The target was an aminotransferase class I/classII large domain-containing protein from a Deltaproteobacteria bacterium.

Target sequence: MQQILPSMGQATVDVSIYQKLRDRFYEMLTGLGFEVVLPQGAFYLFPKSPEADDVAFVRRAQQERILLVPGSGFGGPGHFRISICCSEEDIERSRPGFEKLADHYGLRK

Starting minibinder sequence: SMDFKELMKKAAKRGKKAGEKAFKIMFSYMIGKLDYDDAIKQLEANGFKELAEFLKEEVKRIFN

Structure prediction before any mutation:
Amino acid sequence: MQQILPSMGQATVDVSIYQKLRDRFYEMLTGLGFEVVLPQGAFYLFPKSPEADDVAFVRRAQQERILLVPGSGFGGPGHFRISICCSEEDIERSRPGFEKLADHYGLRK
Amino acid sequence: SMDFKELMKKAAKRGKKAGEKAFKIMFSYMIGKLDYDDAIKQLEANGFKELAEFLKEEVKRIFN
């Protein structure tokens, strides 16, 4: 949990760390065929759920040990939320699960 | 278009506590402790009108 939460007492909160992690996650997901609008905010991604029922998608992702949240509480039904509060190692550890999800929904070209 | 990094810097220029408050609100939205309506309400109540407009535009762009 090393670089996810910079000290809140510092005079400079460096959102660039979160921007780089967001971009890394975005590249992985789009490379697997997920539809994602790149947010300007650094702390989240809201990829489009590959099925209309985003809760059902989130439950399937949990079976692949990927913990997601449906987007509906954040103004985005039919999307799911990824919080950018992880390391590059965490992003790469999630890759096999997202690959299985992409294959299941036929997202890879 | 509004630069999120510049808006966070602008909030921090109001003072250390203002910057920490803006970060806490945006981070709480990120981790699911605040839903959209509550995040907007708190940003506006704390005088972060530009951040509130940024989030409103962001949600429209991402989800529409």

All structures and effects on binding described here were computed rather than measured.

## Variant 1

Met30→Ala, in the binder's second helix, greatly improved predicted binding. Methionine had rested against target Phe43, Ser83, Ile84 and Cys85. Alanine kept the Phe43 contact and a backbone hydrogen bond to target Arg81 and added Tyr44, while binder Phe27 gained target Tyr18. The smaller side chain probably let the helix settle closer. This variant became the incumbent, the design on which later mutations were made.

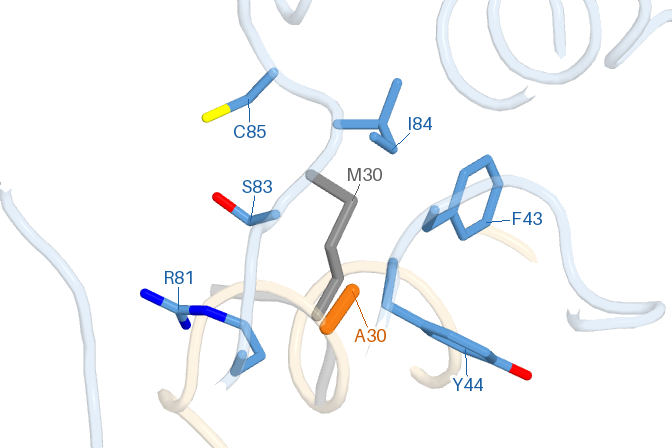
Met30→Ala beside target Phe43, Tyr44, Arg81 and Ser83, with the old side chain in gray, the new one in orange and target residues in blue. In every panel, a dashed line is a polar contact in that particular model; only those that persist from model to model count as bonds in the text.

## Variant 2

Phe54→Gln, in the fourth helix, came out far behind in the prediction. The ring had covered target Gln40 and Gly41, whereas glutamine only grazed Gly41. Binder Glu58, one turn away, also lost its packing and hydrogen bond with target Tyr44, suggesting that a nonpolar residue at 54 helped seat its neighbor.

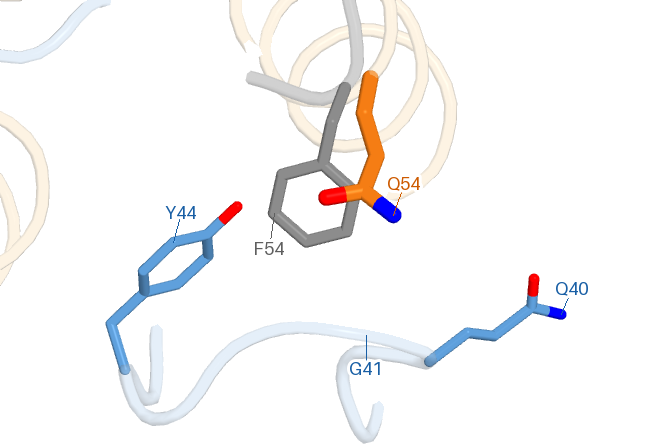
Phe54→Gln with target Gln40, Gly41 and Tyr44.

## Variant 3

Phe27→Tyr with Arg61→Ile was predicted to be highly damaging. Tyrosine retained target Tyr18 and Phe43 but lost Leu5 and Cys85, perhaps because its hydroxyl fitted poorly in these largely nonpolar surroundings. Isoleucine could not reproduce the arginine's hydrogen bond to the target Leu38 backbone and scarcely reached Val37. Either loss could have been responsible.

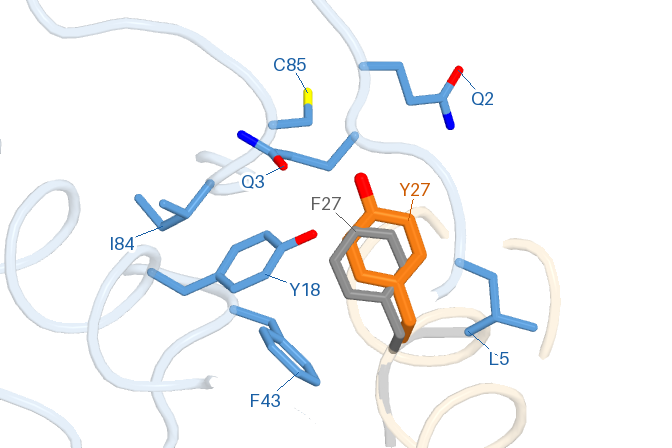
Phe27→Tyr with target residues including Leu5, Tyr18, Phe43 and Cys85.

## Variant 4

Combining Ala30→Leu and Glu58→Lys sharply reduced predicted binding. No reliable bound arrangement emerged, so new contacts could not be assigned. Leucine restored bulk where trimming had helped, and lysine removed a carboxylate that had hydrogen-bonded to target Tyr44 and the backbone of Gln40 and Gly41. Both were plausible causes.

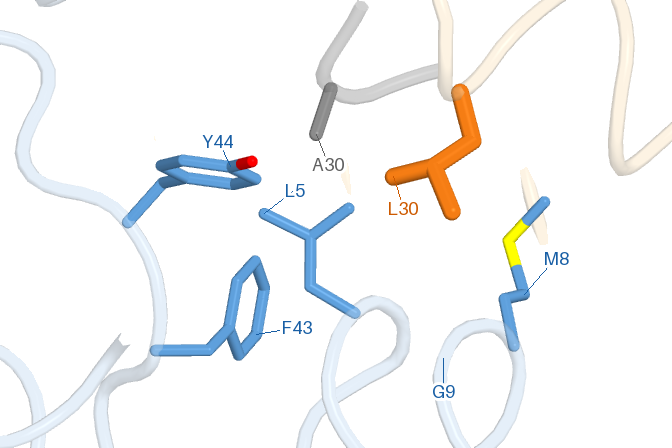
Ala30→Leu with target Leu5, Met8, Gly9, Phe43 and Tyr44.

## Variant 5

Arg61→Tyr alone put the design far behind the incumbent in the prediction. Tyrosine lay against target Val37, but the hydrogen bond to the Leu38 backbone disappeared. A long, flexible donor such as arginine suits an exposed backbone carbonyl, and ring packing apparently could not compensate for its removal.

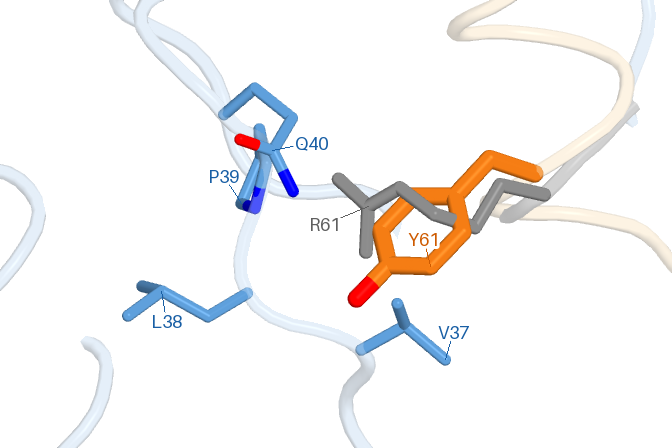
Arg61→Tyr with target Val37, Leu38, Pro39 and Gln40.

## Variant 6

With Leu55→Ile and Phe63→His, predicted binding fell steeply, and the binder could not be placed with confidence. Leu55 had only brushed target Tyr44, while Phe63 had nestled among Phe46, Gly75, Gly76 and His79. Histidine offered a smaller, more polar ring, and β-branched isoleucine is less favorable in a helix, but their effects were not separated.

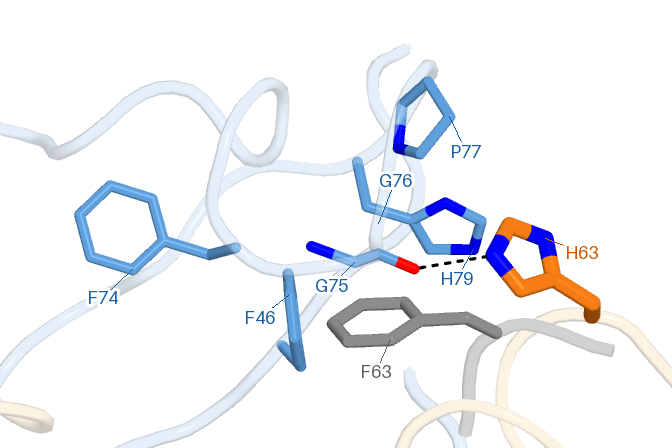
Phe63→His with target residues including Phe46, Gly75, Gly76 and His79.

## Variant 7

Tyr29→Trp, in the second helix, reduced predicted binding. Tryptophan preserved packing with target Tyr44 and Phe46 but gave up both the contact with Phe74 and the hydrogen bond to its backbone, presumably made by the tyrosine hydroxyl. A new backbone bond to target Arg81 and added contacts from binder Phe23 and Ile31 did not offset the change.

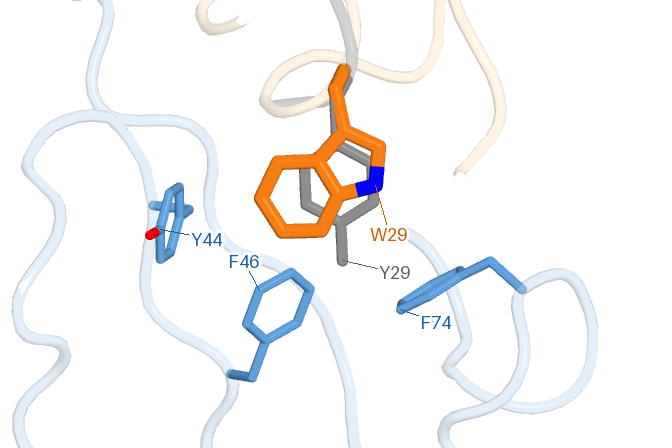
Tyr29→Trp with target Tyr44, Phe46 and Phe74.

## Variant 8

Glu20→Lys together with Phe63→Ala came out far behind in the prediction. Position 20, previously in faint contact with target Gly9 and Thr12, now had no lasting partner. Alanine at 63 still met target Phe46 and His79 but no longer reached Gly75 and Gly76. Despite new contacts elsewhere, losing the ring over these glycines seemed the likelier cause.

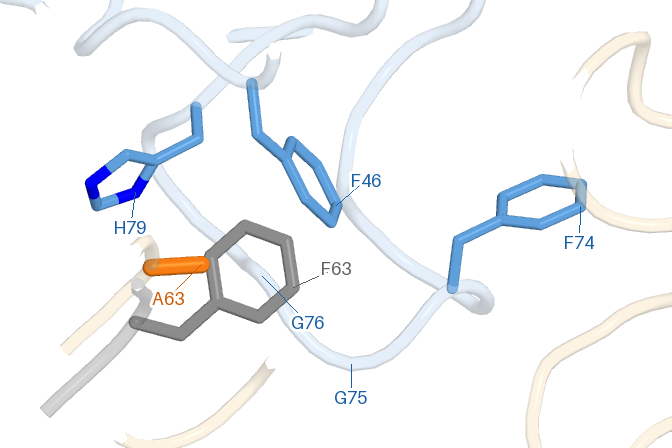
Phe63→Ala with target Phe46, Phe74, Gly75, Gly76 and His79.

## Variant 9

Glu20→Lys paired with Glu58→Asp was predicted to be advantageous. Lys20 merely skimmed target Met8. Aspartate kept all of the glutamate's interactions, packing against target Pro39, Gln40 and Tyr44 and hydrogen-bonding to Tyr44 and the Gln40 and Gly41 backbone. Binder Leu55 now packed against Tyr44 too. The shorter acid may have drawn the helix closer, although its effect was not isolated. Both mutations were carried forward.

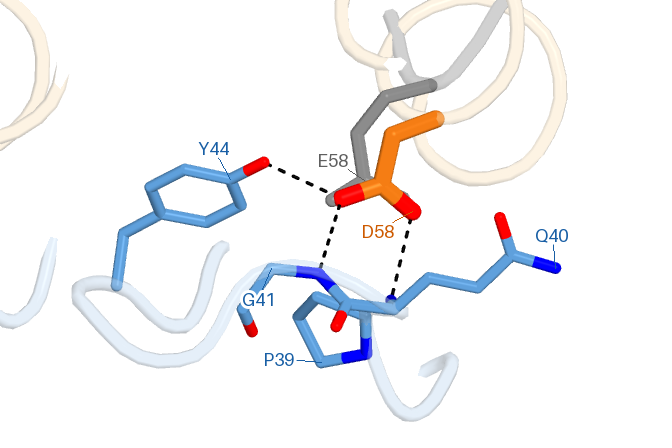
Glu58→Asp with target Pro39, Gln40, Gly41 and Tyr44.

## Variant 10

Predicted binding was reduced by Phe54→His with Phe63→Tyr. Histidine gained a hydrogen bond to target Gln40 but lost Gly41, and tyrosine kept the same partners as Phe63. Backbone bonding to target Arg81 shifted from binder residues 30 and 31 to Tyr29. Both mutations added polarity at packing sites, which may have been unfavorable, but neither could be singled out.

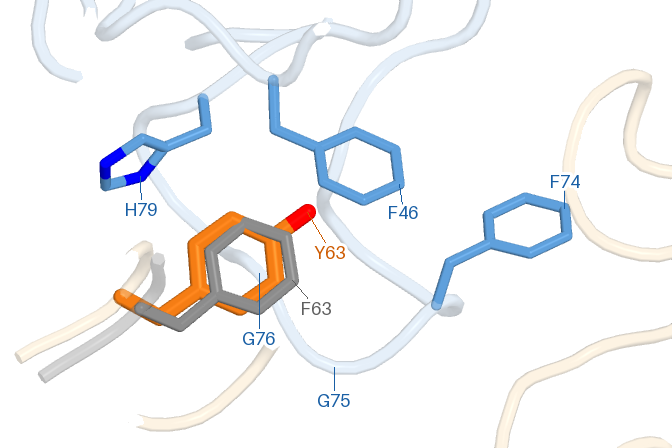
Phe63→Tyr with target Phe46, Phe74, Gly75, Gly76 and His79.

## Variant 11

Ala30→Trp was strongly damaging in the prediction. Like alanine, tryptophan contacted target Phe43 and Tyr44 and made the backbone hydrogen bond to Arg81, so the contacts did not explain the drop. Together with the earlier gain from removing methionine, the result suggested little room for a large side chain here.

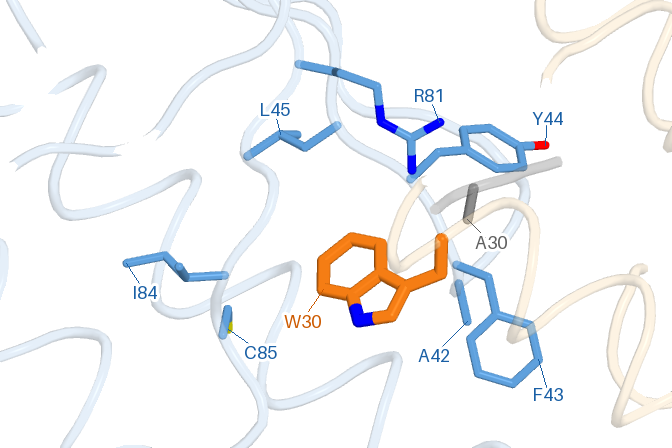
Ala30→Trp with target residues including Phe43, Tyr44 and Arg81.

## Variant 12

The variant carrying Glu57→Arg and Asp58→Glu fell far behind in the prediction. Neither residue at 57 engaged the target consistently. Glutamate at 58 made the same interactions as aspartate, but binder Leu55 lost its packing against target Tyr44. This mirrored variant 9 and fitted a preference for the shorter acid, though the charge reversal at 57 may also have contributed.

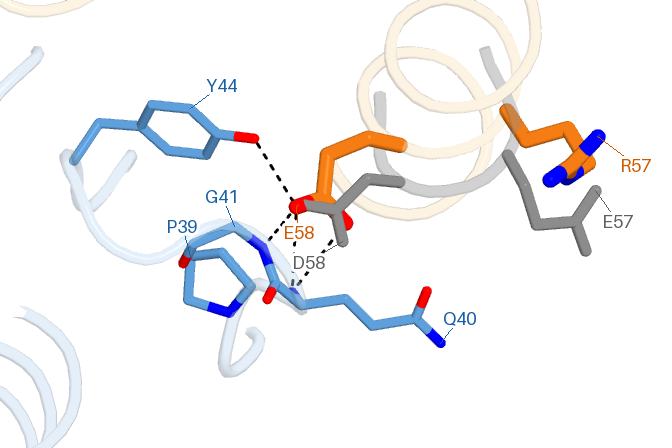
Asp58→Glu and Glu57→Arg with target Pro39, Gln40, Gly41 and Tyr44.

## Variant 13

Lys16→Asn with Phe54→Leu improved predicted binding. Position 16 stayed peripheral, lightly touching target Gly9 and Thr12 instead of Gly9 and Gln10. Leucine kept target Gln40 but not Gly41. Binder Ile62 gained packing with target Val37 and a backbone hydrogen bond to His79, while binder Ile31 lost its bond to Arg81. A smaller nonpolar residue at 54 may have eased the fit of the fourth helix, but credit could not be divided. This variant became the incumbent.

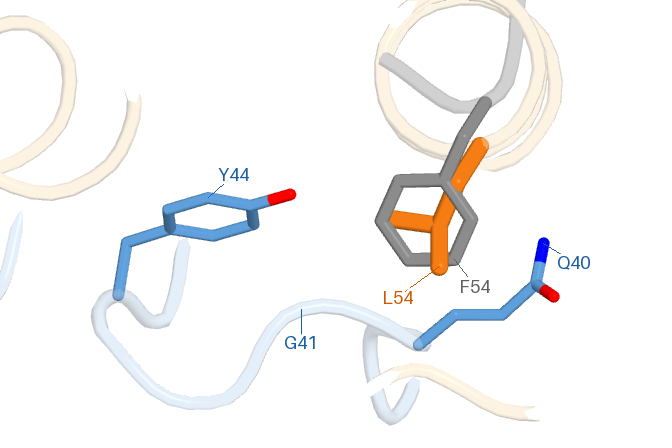
Phe54→Leu with target Gln40, Gly41 and Tyr44.

## Variant 14

Leu54→His greatly reduced predicted binding. Histidine still lay against target Gln40, but binder Ile62 lost its backbone hydrogen bond to target His79. New contacts from binder Phe23 to target Pro6 and from binder Phe63 to target Gly75 did not compensate. The polar ring appeared to support the fourth helix less well than leucine.

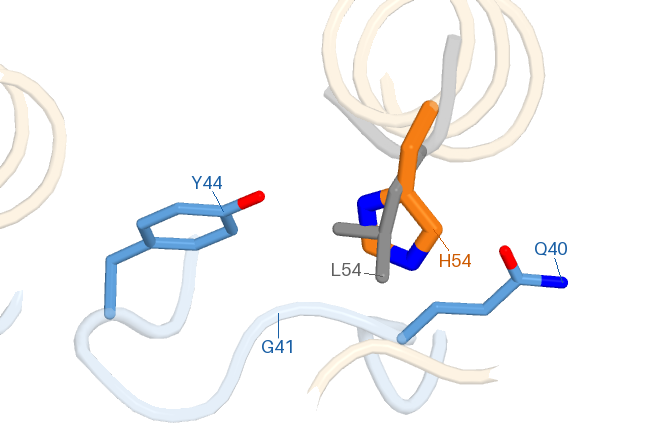
Leu54→His with target Gln40, Gly41 and Tyr44.

## Variant 15

Leu54→Gln came out behind in the prediction. Glutamine kept the packing against target Gln40 and added a hydrogen bond to it, so no lost contact accounted for the result. An exposed hydrogen bond often gains little over bonding to water, and every comparison at position 54 was consistent with a preference for nonpolar side chains.

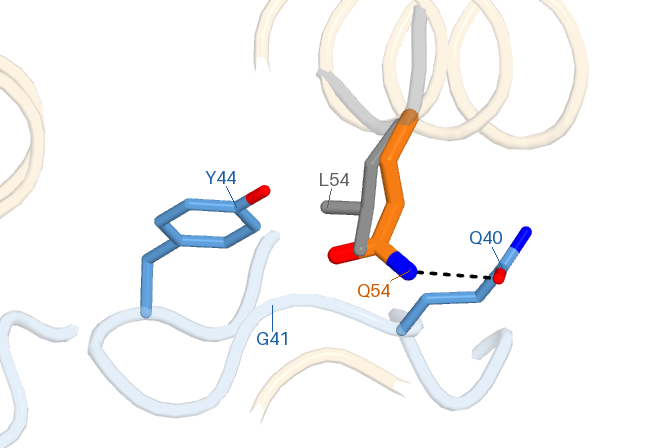
Leu54→Gln with target Gln40, Gly41 and Tyr44.

## Variant 16

Lys5→Leu plus Asp58→Glu was predicted to be severely damaging, and the modelled placement of the binder became uncertain. Lys5, in the first helix, had packed against target Val15 and hydrogen-bonded to Ser16, a bond that leucine's side chain cannot make. Glutamate at 58 had been compatible with a defined complex before, so lengthening the acid was probably not the whole explanation.

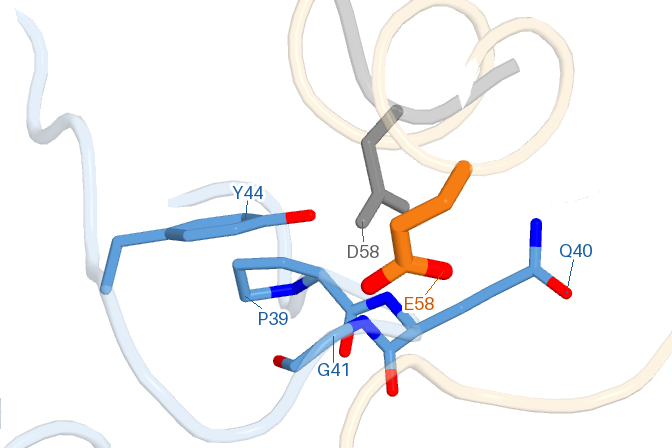
Asp58→Glu with target Pro39, Gln40, Gly41 and Tyr44, shown with the variant laid onto the earlier design's pose.

## Variant 17

Ala30→Tyr with Ile31→Thr lowered predicted binding by a wide margin. Tyrosine added contacts with target Ala42 and Phe46 and kept the backbone hydrogen bond to Arg81, but lost the one to Ser83. Threonine bonded to Arg81 through the backbone, where isoleucine had made only slight contact. Crowding at 30 would agree with the tryptophan result, although a contribution from threonine could not be excluded.

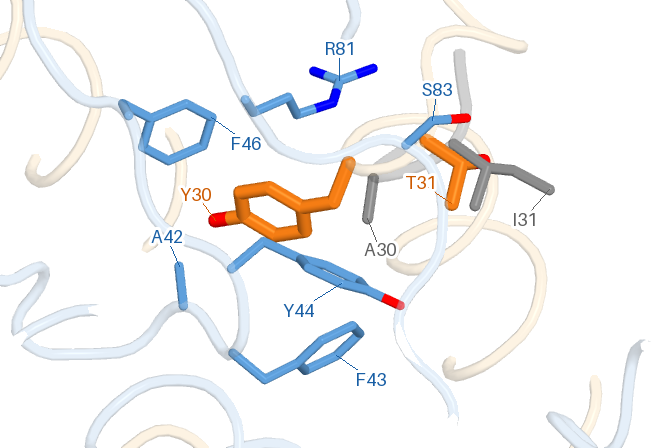
Ala30→Tyr and Ile31→Thr with target Ala42, Phe43, Tyr44, Phe46, Arg81 and Ser83.

## Variant 18

After Leu55→Ala, predicted binding was much reduced. Leucine had packed against target Tyr44, which alanine hardly reached, and binder Tyr29 also lost contact with target Phe46. Leu55 thus seemed to fill space beside Tyr44 and perhaps to brace the second helix against the fourth.

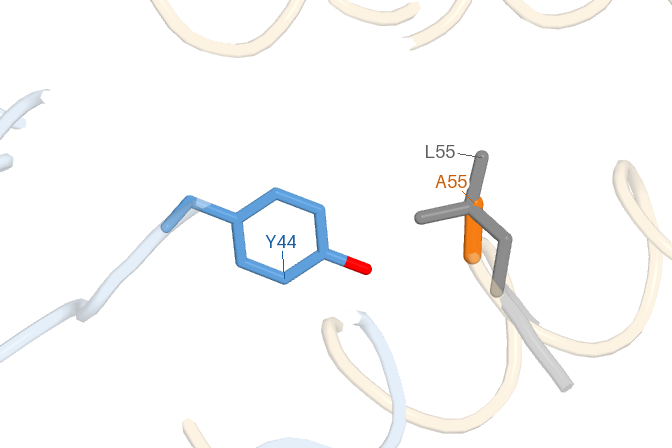
Leu55→Ala with target Tyr44.

## Variant 19

Asp58→Met left the design far behind in the prediction, with no dependable bound structure. Methionine is longer and lacks the carboxylate that had hydrogen-bonded to target Tyr44 and the Gln40 and Gly41 backbone. Burying those polar groups without a partner would be costly, suggesting that nonpolar packing could not replace this anchor.

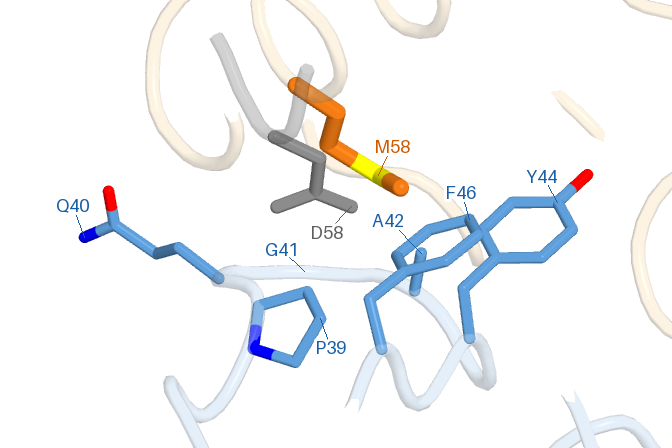
Asp58→Met with target Pro39, Gln40, Gly41, Ala42, Tyr44 and Phe46.

## Final design and the target's preferences

The best design overall was variant 13, which carried Lys16→Asn, Glu20→Lys, Met30→Ala, Phe54→Leu and Glu58→Asp. Its predicted binding was greatly improved over the start, and its interface was modelled with confidence.

Final minibinder sequence: SMDFKELMKKAAKRGNKAGKKAFKIMFSYAIGKLDYDDAIKQLEANGFKELAELLKEDVKRIFN

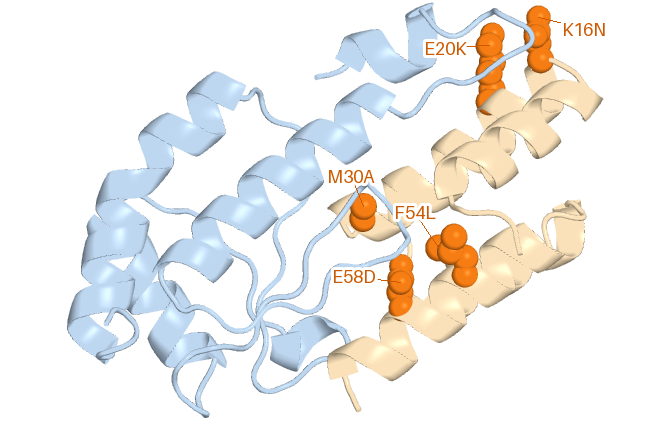
The final complex, with the target in pale blue, the binder in pale orange and side chains that differ from the start as orange spheres.

The interface centered on the target segment from Val37 to Phe46. Binder Phe4, Phe23, Met26 and Phe27 gathered around target Phe43, although only Phe27 was varied, and never alone. The clearest preferences in the predictions were for a small residue at binder position 30, against target Phe43 and Tyr44, and an acid at 58, facing Tyr44 and the Gln40–Gly41 backbone. Aspartate appeared preferable to glutamate there, though only in paired mutations.

Around these anchors, the predictions favored a nonpolar residue at binder position 54, leucine at 55 against target Tyr44, tyrosine over tryptophan at 29, and arginine at 61 for the target Leu38 backbone. Paired mutations also supported keeping binder Lys5 near target Ser16 and Phe63 near target Phe46 and His79. The changes to avoid, by these predictions, were added bulk at 30, polarity at 54, truncation at 55, and removal of the hydrogen-bonding groups at 58 and 61.